Designing a minibinder against a FeoA-like domain

The target is a ferrous iron transporter FeoA-like domain-containing protein from Planctomycetota.

Target sequence: MINRHESPSPSGEVFGERWLDRLAPGQCGTVTTVDADVDDAHRLKAMGVCAGRLVMLVKSGDPLILRVLGTRIGISRRLAAAVRVLPCRDQRCTPSDGDTGDAR

Starting binder sequence: MNESKKEQYKKELRKFFIDWYKKNGKLDMDKFIDDFMEEFGVSEDDKDFWLGWNEVMLELEILWKLLN

Here is the predicted structure of the unmutated complex.
Amino acid sequence: MINRHESPSPSGEVFGERWLDRLAPGQCGTVTTVDADVDDAHRLKAMGVCAGRLVMLVKSGDPLILRVLGTRIGISRRLAAAVRVLPCRDQRCTPSDGDTGDAR
Amino acid sequence: MNESKKEQYKKELRKFFIDWYKKNGKLDMDKFIDDFMEEFGVSEDDKDFWLGWNEVMLELEILWKLLN
């Protein structure tokens, strides 16, 4: 029905798709899937973490620190494990401070 | 027990934002976080801080728009 059904594209790696918590610090990616229950998905979306959003891993760990929509957020490793991203091709996707990455 | 550390952080974040906004004059939430952490001695590993921040950051963005 809808083009861009995220789950069937590739077998877990759409040209480098990976889990958010597997990015290197400083690395950016575009969120492809939030595979969480409805409550967790709503929390993530309220913080700007949803399909199509450009995010950057600031610090790995628990909490895992991201940059999204011009600010940092801290999410649990469990929530981060529900998020898949497509890393930027040149490693320097930069959601600039104060800029949004939702169009990228 | 009366008030979680998350809720205490939310209150302190709101109070600190009012004074911070007056000094800085532009929306820079990363600098705000850094300034708060420095002022209150907060570690980036503090889960209660991040839980509180995640809950108030949108409120502070709205407050910023109302104050400007």

None of these binders has been made or tested, so all structures and binding effects are computed predictions.

Q: Do the binder replacements Glu44Met, Trp50Phe and Asn54Leu improve recognition of the target?

A: No, predicted recognition is far worse than for the reference (the best design so far, here the starting one), and no reliable binding arrangement emerges. In the reference, binder Glu44 forms salt bridges with target Lys59 and Arg72, while Trp50 rests against target Pro63, Ile65, Arg72, Ile73 and Gly74. Binder Asn54 touches target Met47 and hydrogen-bonds to the target's Gly74 backbone. Losing a charge, ring area and a polar amide could each hurt.

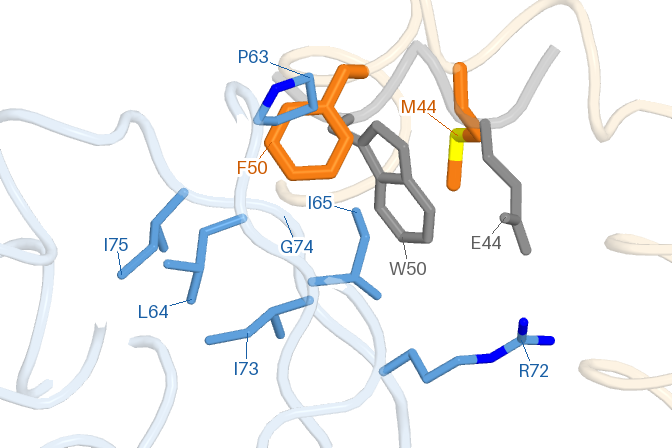
Trp50Phe and Glu44Met overlaid on the reference pose near target Pro63, Ile65 and Arg72, with old side chains gray, new ones orange and target residues blue. Each close-up shows one of several predicted models, with close polar atoms joined by dashes; only those that persist from model to model count as bonds in the text.

Q: Is binding preserved with Asp45Ile, Asn54Val and Leu58Ala?

A: No, predicted binding falls sharply, leaving the pose uncertain. Hydrophobic side chains cannot reproduce binder Asp45's salt bridge to target Lys59 or Asn54's hydrogen bond. Binder Leu58 only grazed target Ala46, so the polar losses are likelier causes.

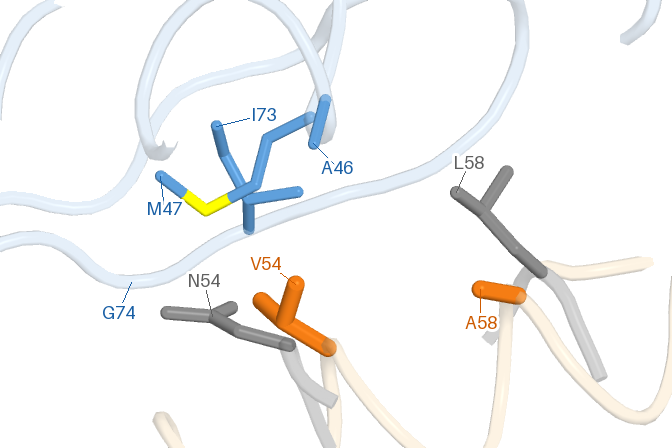
Asn54Val and Leu58Ala overlaid on the reference pose near target Ala46, Met47 and Gly74.

Q: True or false: with Met29Ala, Glu44Arg and Leu58Met, the binder no longer binds as well as the reference.

A: True, it is predicted to bind far less well, with no dependable pose. Binder Met29 and Leu58 had only marginal contacts. Arginine in loop position 44 would face the target's positive Lys59 and Arg72, plausibly turning attraction into repulsion.

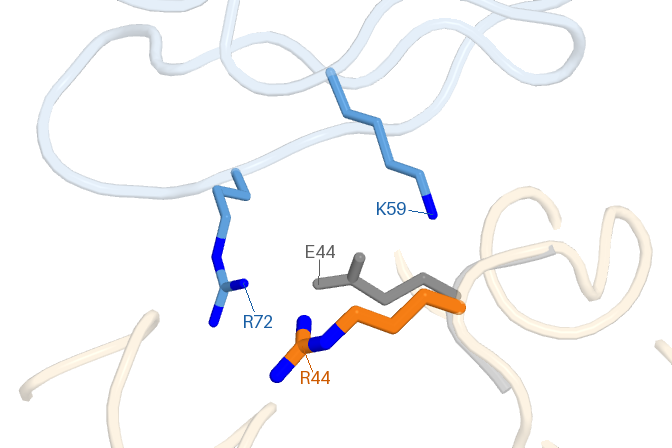
Glu44Arg overlaid on the reference pose beside target Lys59 and Arg72.

Q: Are Met29Thr and Met57His gain-of-affinity replacements?

A: Yes, predicted affinity improves, and this candidate becomes the reference. In the binder's second helix, Met29 merely brushed target Thr71. Thr29 sits against it and hydrogen-bonds to both it and the target's Gly70 backbone. In the third helix, His57 gives up Met57's packing against target Met47 and Ile73 for light contact with Thr71 and Ile73. The new hydrogen bonds may explain the gain, though neither replacement is tried alone.

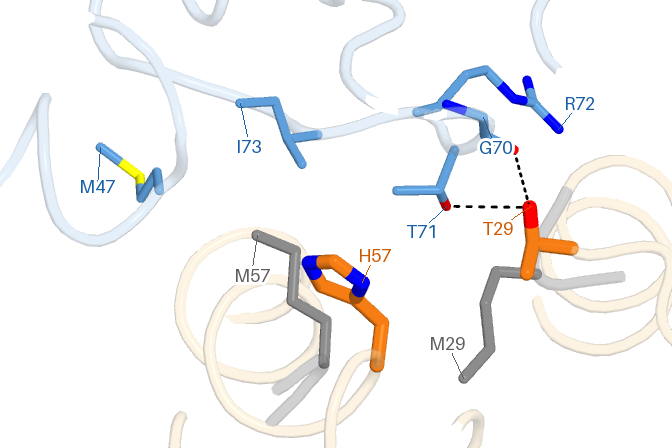
Met57His and Met29Thr near target Met47, Gly70, Thr71 and Ile73.

Q: Do Trp50Leu and Asn54Leu confer improved recognition?

A: No, modelled recognition worsens greatly, and the binder cannot be placed reliably. Leucine lacks the broad ring that binder Trp50 lays across the target's strands, and cannot make Asn54's hydrogen bond. Hydrophobicity alone seems insufficient for this pair of third-helix positions.

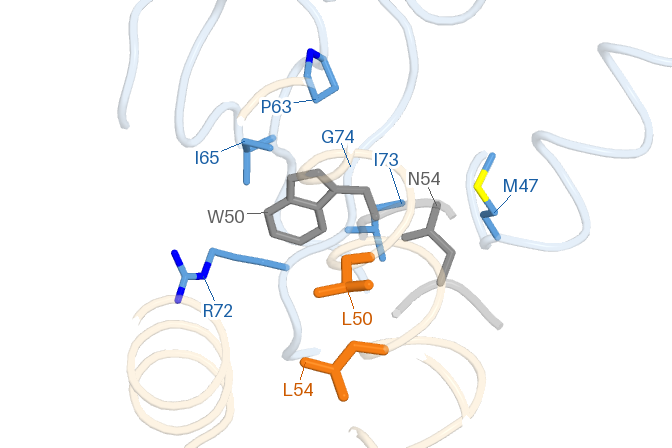
Trp50Leu and Asn54Leu overlaid on the reference pose near target Met47, Ile65 and Gly74.

Q: Is binding preserved in the Asp30Glu, Asp34Glu candidate?

A: No, predicted binding is greatly reduced, with no trustworthy pose. Both binder aspartates, a turn apart in the second helix, form salt bridges with target Arg72. Asp30 also pairs with target Arg67 and makes a backbone hydrogen bond with Arg72. Glutamate keeps the charge but adds a carbon, suggesting that reach matters at one or both positions.

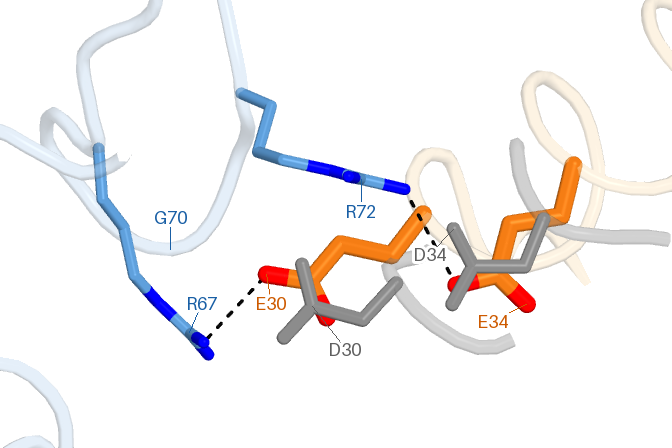
Asp30Glu and Asp34Glu near target Arg67 and Arg72.

Q: True or false: with Asp45Lys, Trp50Phe, Leu51Met and His57Met, the binder no longer matches the reference.

A: True, computed binding is much weaker and the pose unresolved. Binder Asp45 now only skims target Asp62 and Pro63, and Leu51 only skims target Arg43. Met57 was compatible with the starting pose. That leaves shrinking Trp50 as the leading suspect.

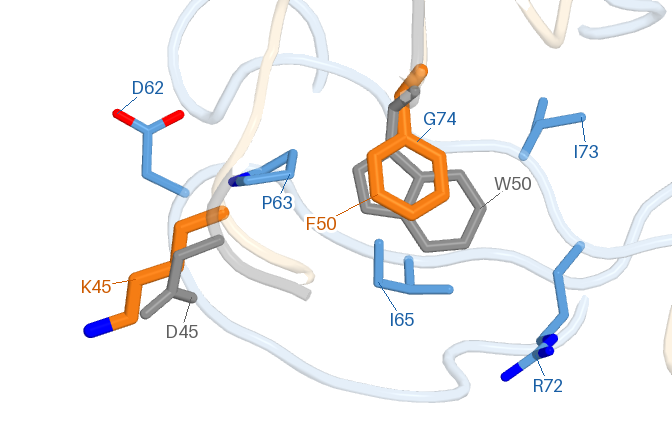
Trp50Phe and Asp45Lys near target Asp62, Pro63, Ile65 and Arg72.

Q: Do Thr29Glu, Asp30Trp and Trp50Val bring a gain in affinity?

A: No, predicted affinity drops steeply, and no convincing complex forms. The binder loses Thr29's hydroxyl, the Asp30 charge that engages two target arginines, and most of Trp50's surface. Any of these could be responsible.

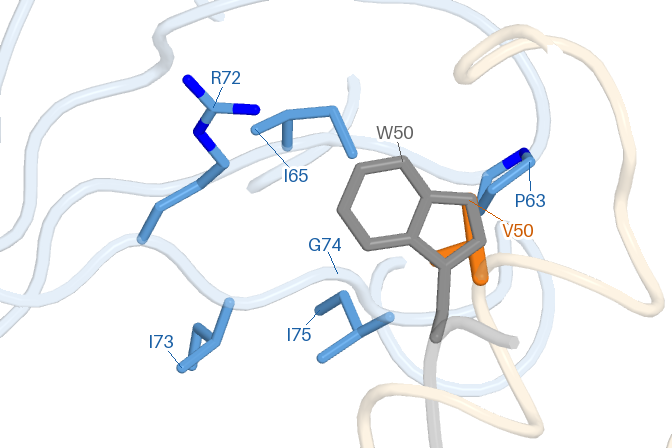
Trp50Val near target Pro63, Ile65, Arg72 and Ile73.

Q: Do Ile33Leu, Asp34Glu, Asp45Leu and Lys47Thr improve recognition?

A: No, predicted recognition worsens, though less drastically. Binder Ile33's packing and Asp34's salt bridge with target Arg72 both fade to glancing contacts. Short, neutral Thr47 loses binder Lys47's salt bridge to target Asp62 and its snug fit against that loop, while position 45 stays peripheral. The cost is probably shared.

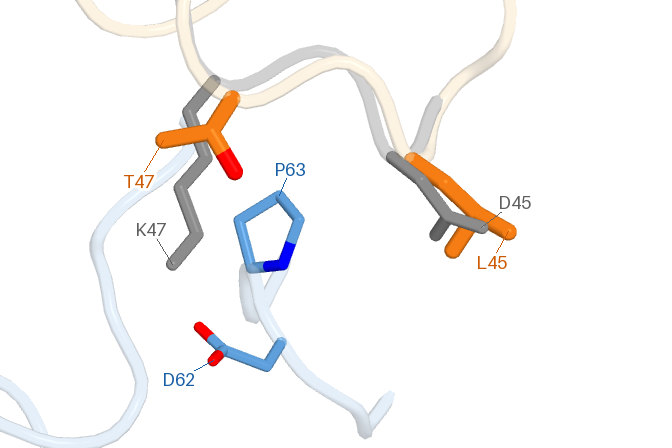
Lys47Thr and Asp45Leu beside target Asp62 and Pro63.

Q: Is binding preserved with Asp30His, Lys47Pro and Asn54Asp?

A: No, it is predicted to be far weaker, without a credible pose. The binder gives up the charges that pair with target Arg67, Arg72 and Asp62, plus the amide that bonds to target Gly74. Proline may also distort the third helix.

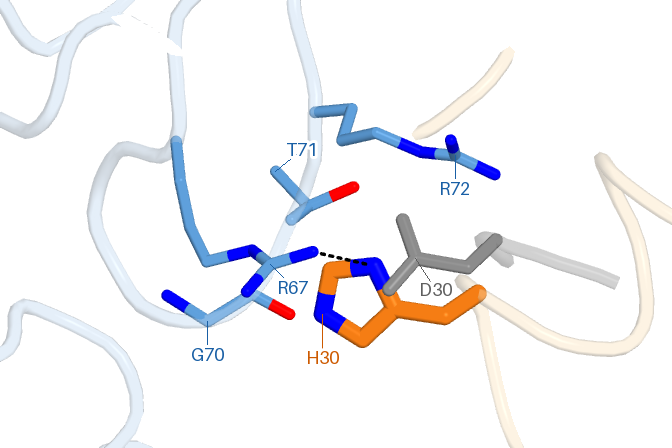
Asp30His near target Arg67, Thr71 and Arg72.

Q: True or false: with Glu44Asp, Trp64Ser and Asn68Gln, the binder no longer binds as well as the reference.

A: False, it is predicted to bind better, and all three carry forward. Binder Asp44 keeps the salt bridge to target Lys59, drops the one to Arg72 and settles against target Ile65, while binder Trp50 loses its packing with target Pro63. Positions 64 and 68 make no lasting target contact before or after. The shorter acid may fit better, but indirect effects of the other two remain possible.

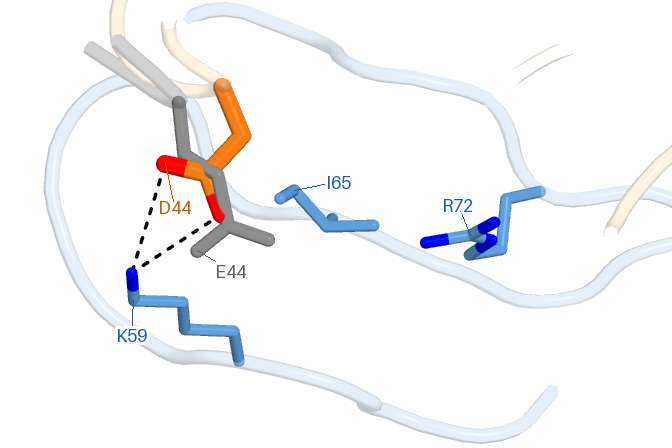
Glu44Asp near target Lys59, Ile65 and Arg72.

Q: Are Asp34Gly, Asp45Ser, Lys47Arg and His57Asp gain-of-affinity replacements?

A: No, modelled affinity falls heavily and the placement becomes unreliable. Glycine removes binder Asp34's salt bridge to target Arg72 and may loosen the helix, while arginine may not fit target Asp62 as lysine does. Binder positions 45 and 57 had only faint contacts to lose.

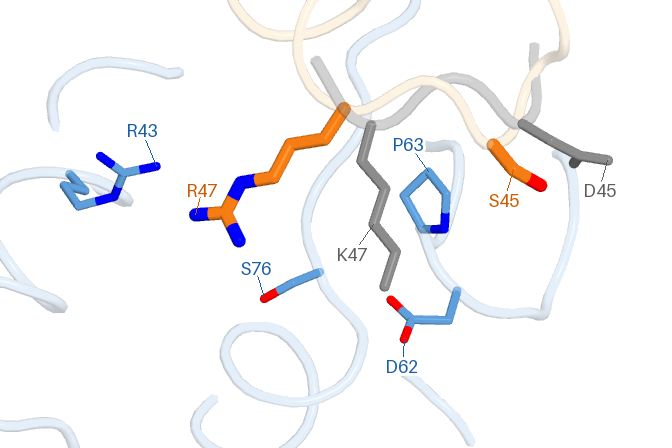
Lys47Arg and Asp45Ser near target Arg43, Asp62, Pro63 and Ser76.

Q: Do Glu3Met, Leu13Met, Gly25Pro and Glu38Lys confer improved recognition?

A: Yes, predicted recognition improves, making this the new reference. None of these binder positions steadily contacts the target before or after, so their own contacts do not explain the gain. Elsewhere, binder Trp53 gains a hydrogen bond to target Thr71, perhaps through a small shift in the fold.

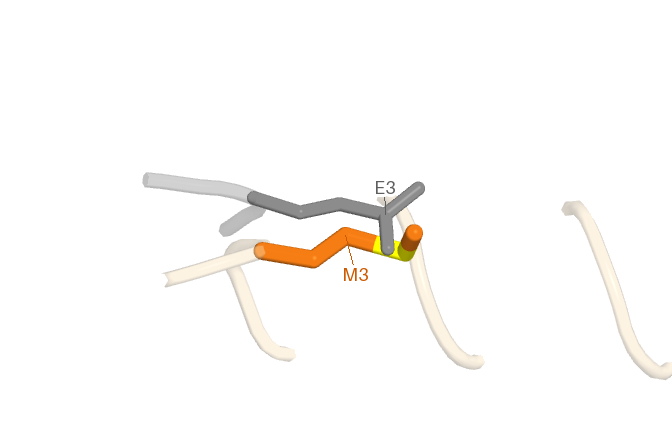
Glu3Met, with no target residue close enough to draw.

Q: Is binding preserved in the Glu12Leu, Ile62Ala candidate?

A: Yes, predicted binding is essentially preserved, and the reference stays. These binder positions, in the first and third helices, have no persistent target contact in either form, which fits the neutral result.

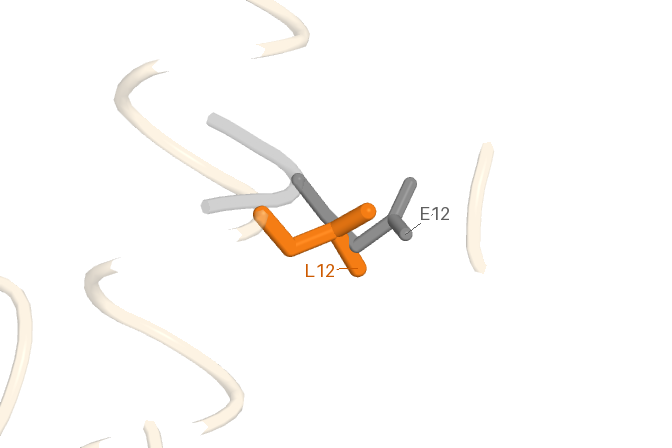
Glu12Leu, with no target residue near enough to show.

Q: True or false: with Asp34Asn, Asp44Glu, Lys47Arg and Asn54Asp, the binder no longer matches the reference.

A: True, predicted binding is far poorer despite the similar side chains. Binder Asn34 reduces a salt bridge with target Arg72 to a hydrogen bond, and Glu44 regains that arginine but leaves target Ile65. Binder Arg47 abandons target Asp62 and Pro63, just brushing target Ser76. Binder Asp54 still touches target Met47 but loses the Gly74 bond, probably because a carboxylate cannot donate a hydrogen bond as an amide can.

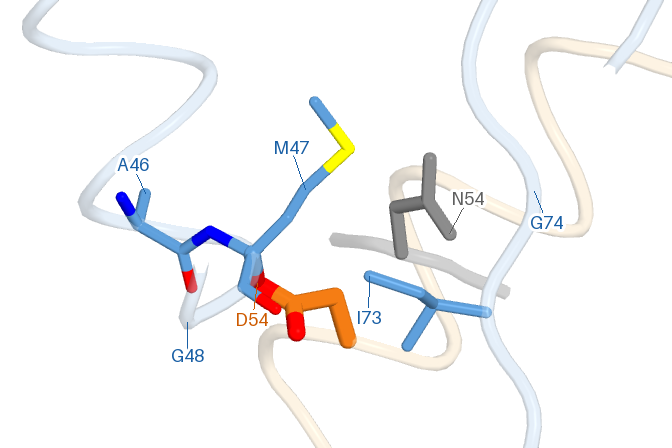
Asn54Asp near target Met47, Ile73 and Gly74.

Q: Do Asp44Trp and Asn54Tyr bring a gain in affinity?

A: No, predicted affinity is much lower. Binder Trp44 lies against target Lys59, Ile65 and Arg72 but forms no salt bridge. Binder Tyr54 keeps contact with target Met47 but loses the hydrogen bond to target Gly74. Aromatic bulk apparently cannot compensate for these polar losses.

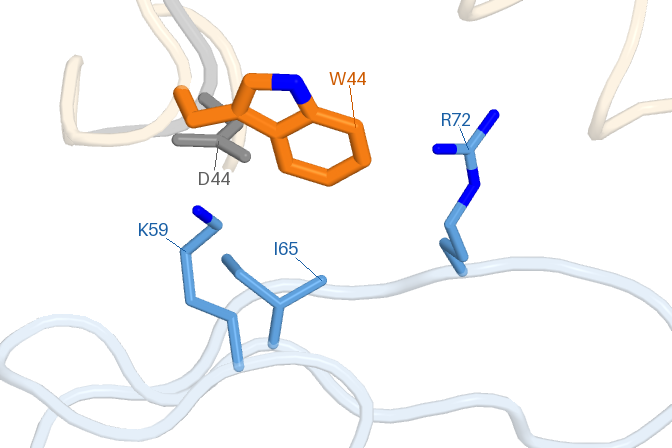
Asp44Trp beside target Lys59, Ile65 and Arg72.

The best design is the thirteenth candidate, which has a confidently modelled interface and is predicted to bind far better than the start. It carries Glu3Met, Leu13Met, Gly25Pro, Met29Thr, Glu38Lys, Glu44Asp, Met57His, Trp64Ser and Asn68Gln.

Final binder sequence: MNMSKKEQYKKEMRKFFIDWYKKNPKLDTDKFIDDFMKEFGVSDDDKDFWLGWNEVHLELEILSKLLQ

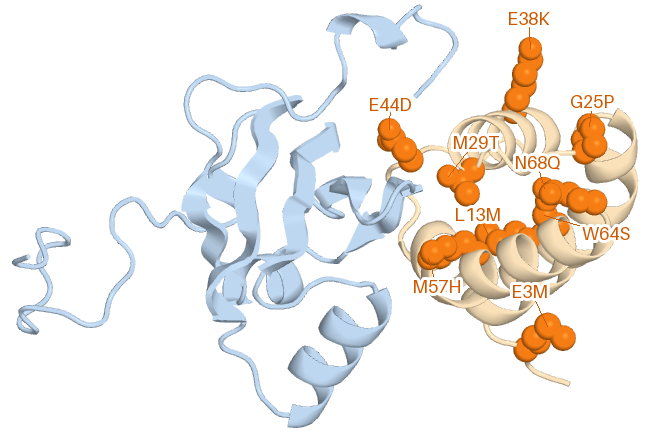
The final complex, with the target pale blue, the binder pale orange and side chains that differ from the start as orange spheres.

For this target, the predictions favor short acids facing its positive residues: binder Asp30 and Asp34 at target Arg72, with Asp30 also reaching Arg67, and binder Asp44 at target Lys59. Binder Lys47 supplies the opposite charge for target Asp62. Packing comes from binder Trp50's broad ring across target Pro63, Ile65 and Arg72 to Gly74, supported by binder Ile33 at target Arg72 and His57 at target Thr71. Hydrogen-bond donors complete the fit: binder Thr29 to target Gly70 and Thr71, Trp53 to Thr71 and the Arg72 backbone, and Asn54 to the Gly74 backbone.

Although replacements always came in groups, the predictions argue against shrinking binder Trp50, replacing Asn54 or Lys47, lengthening or neutralizing Asp30 and Asp34, and putting a hydrophobic or positive side chain at position 44.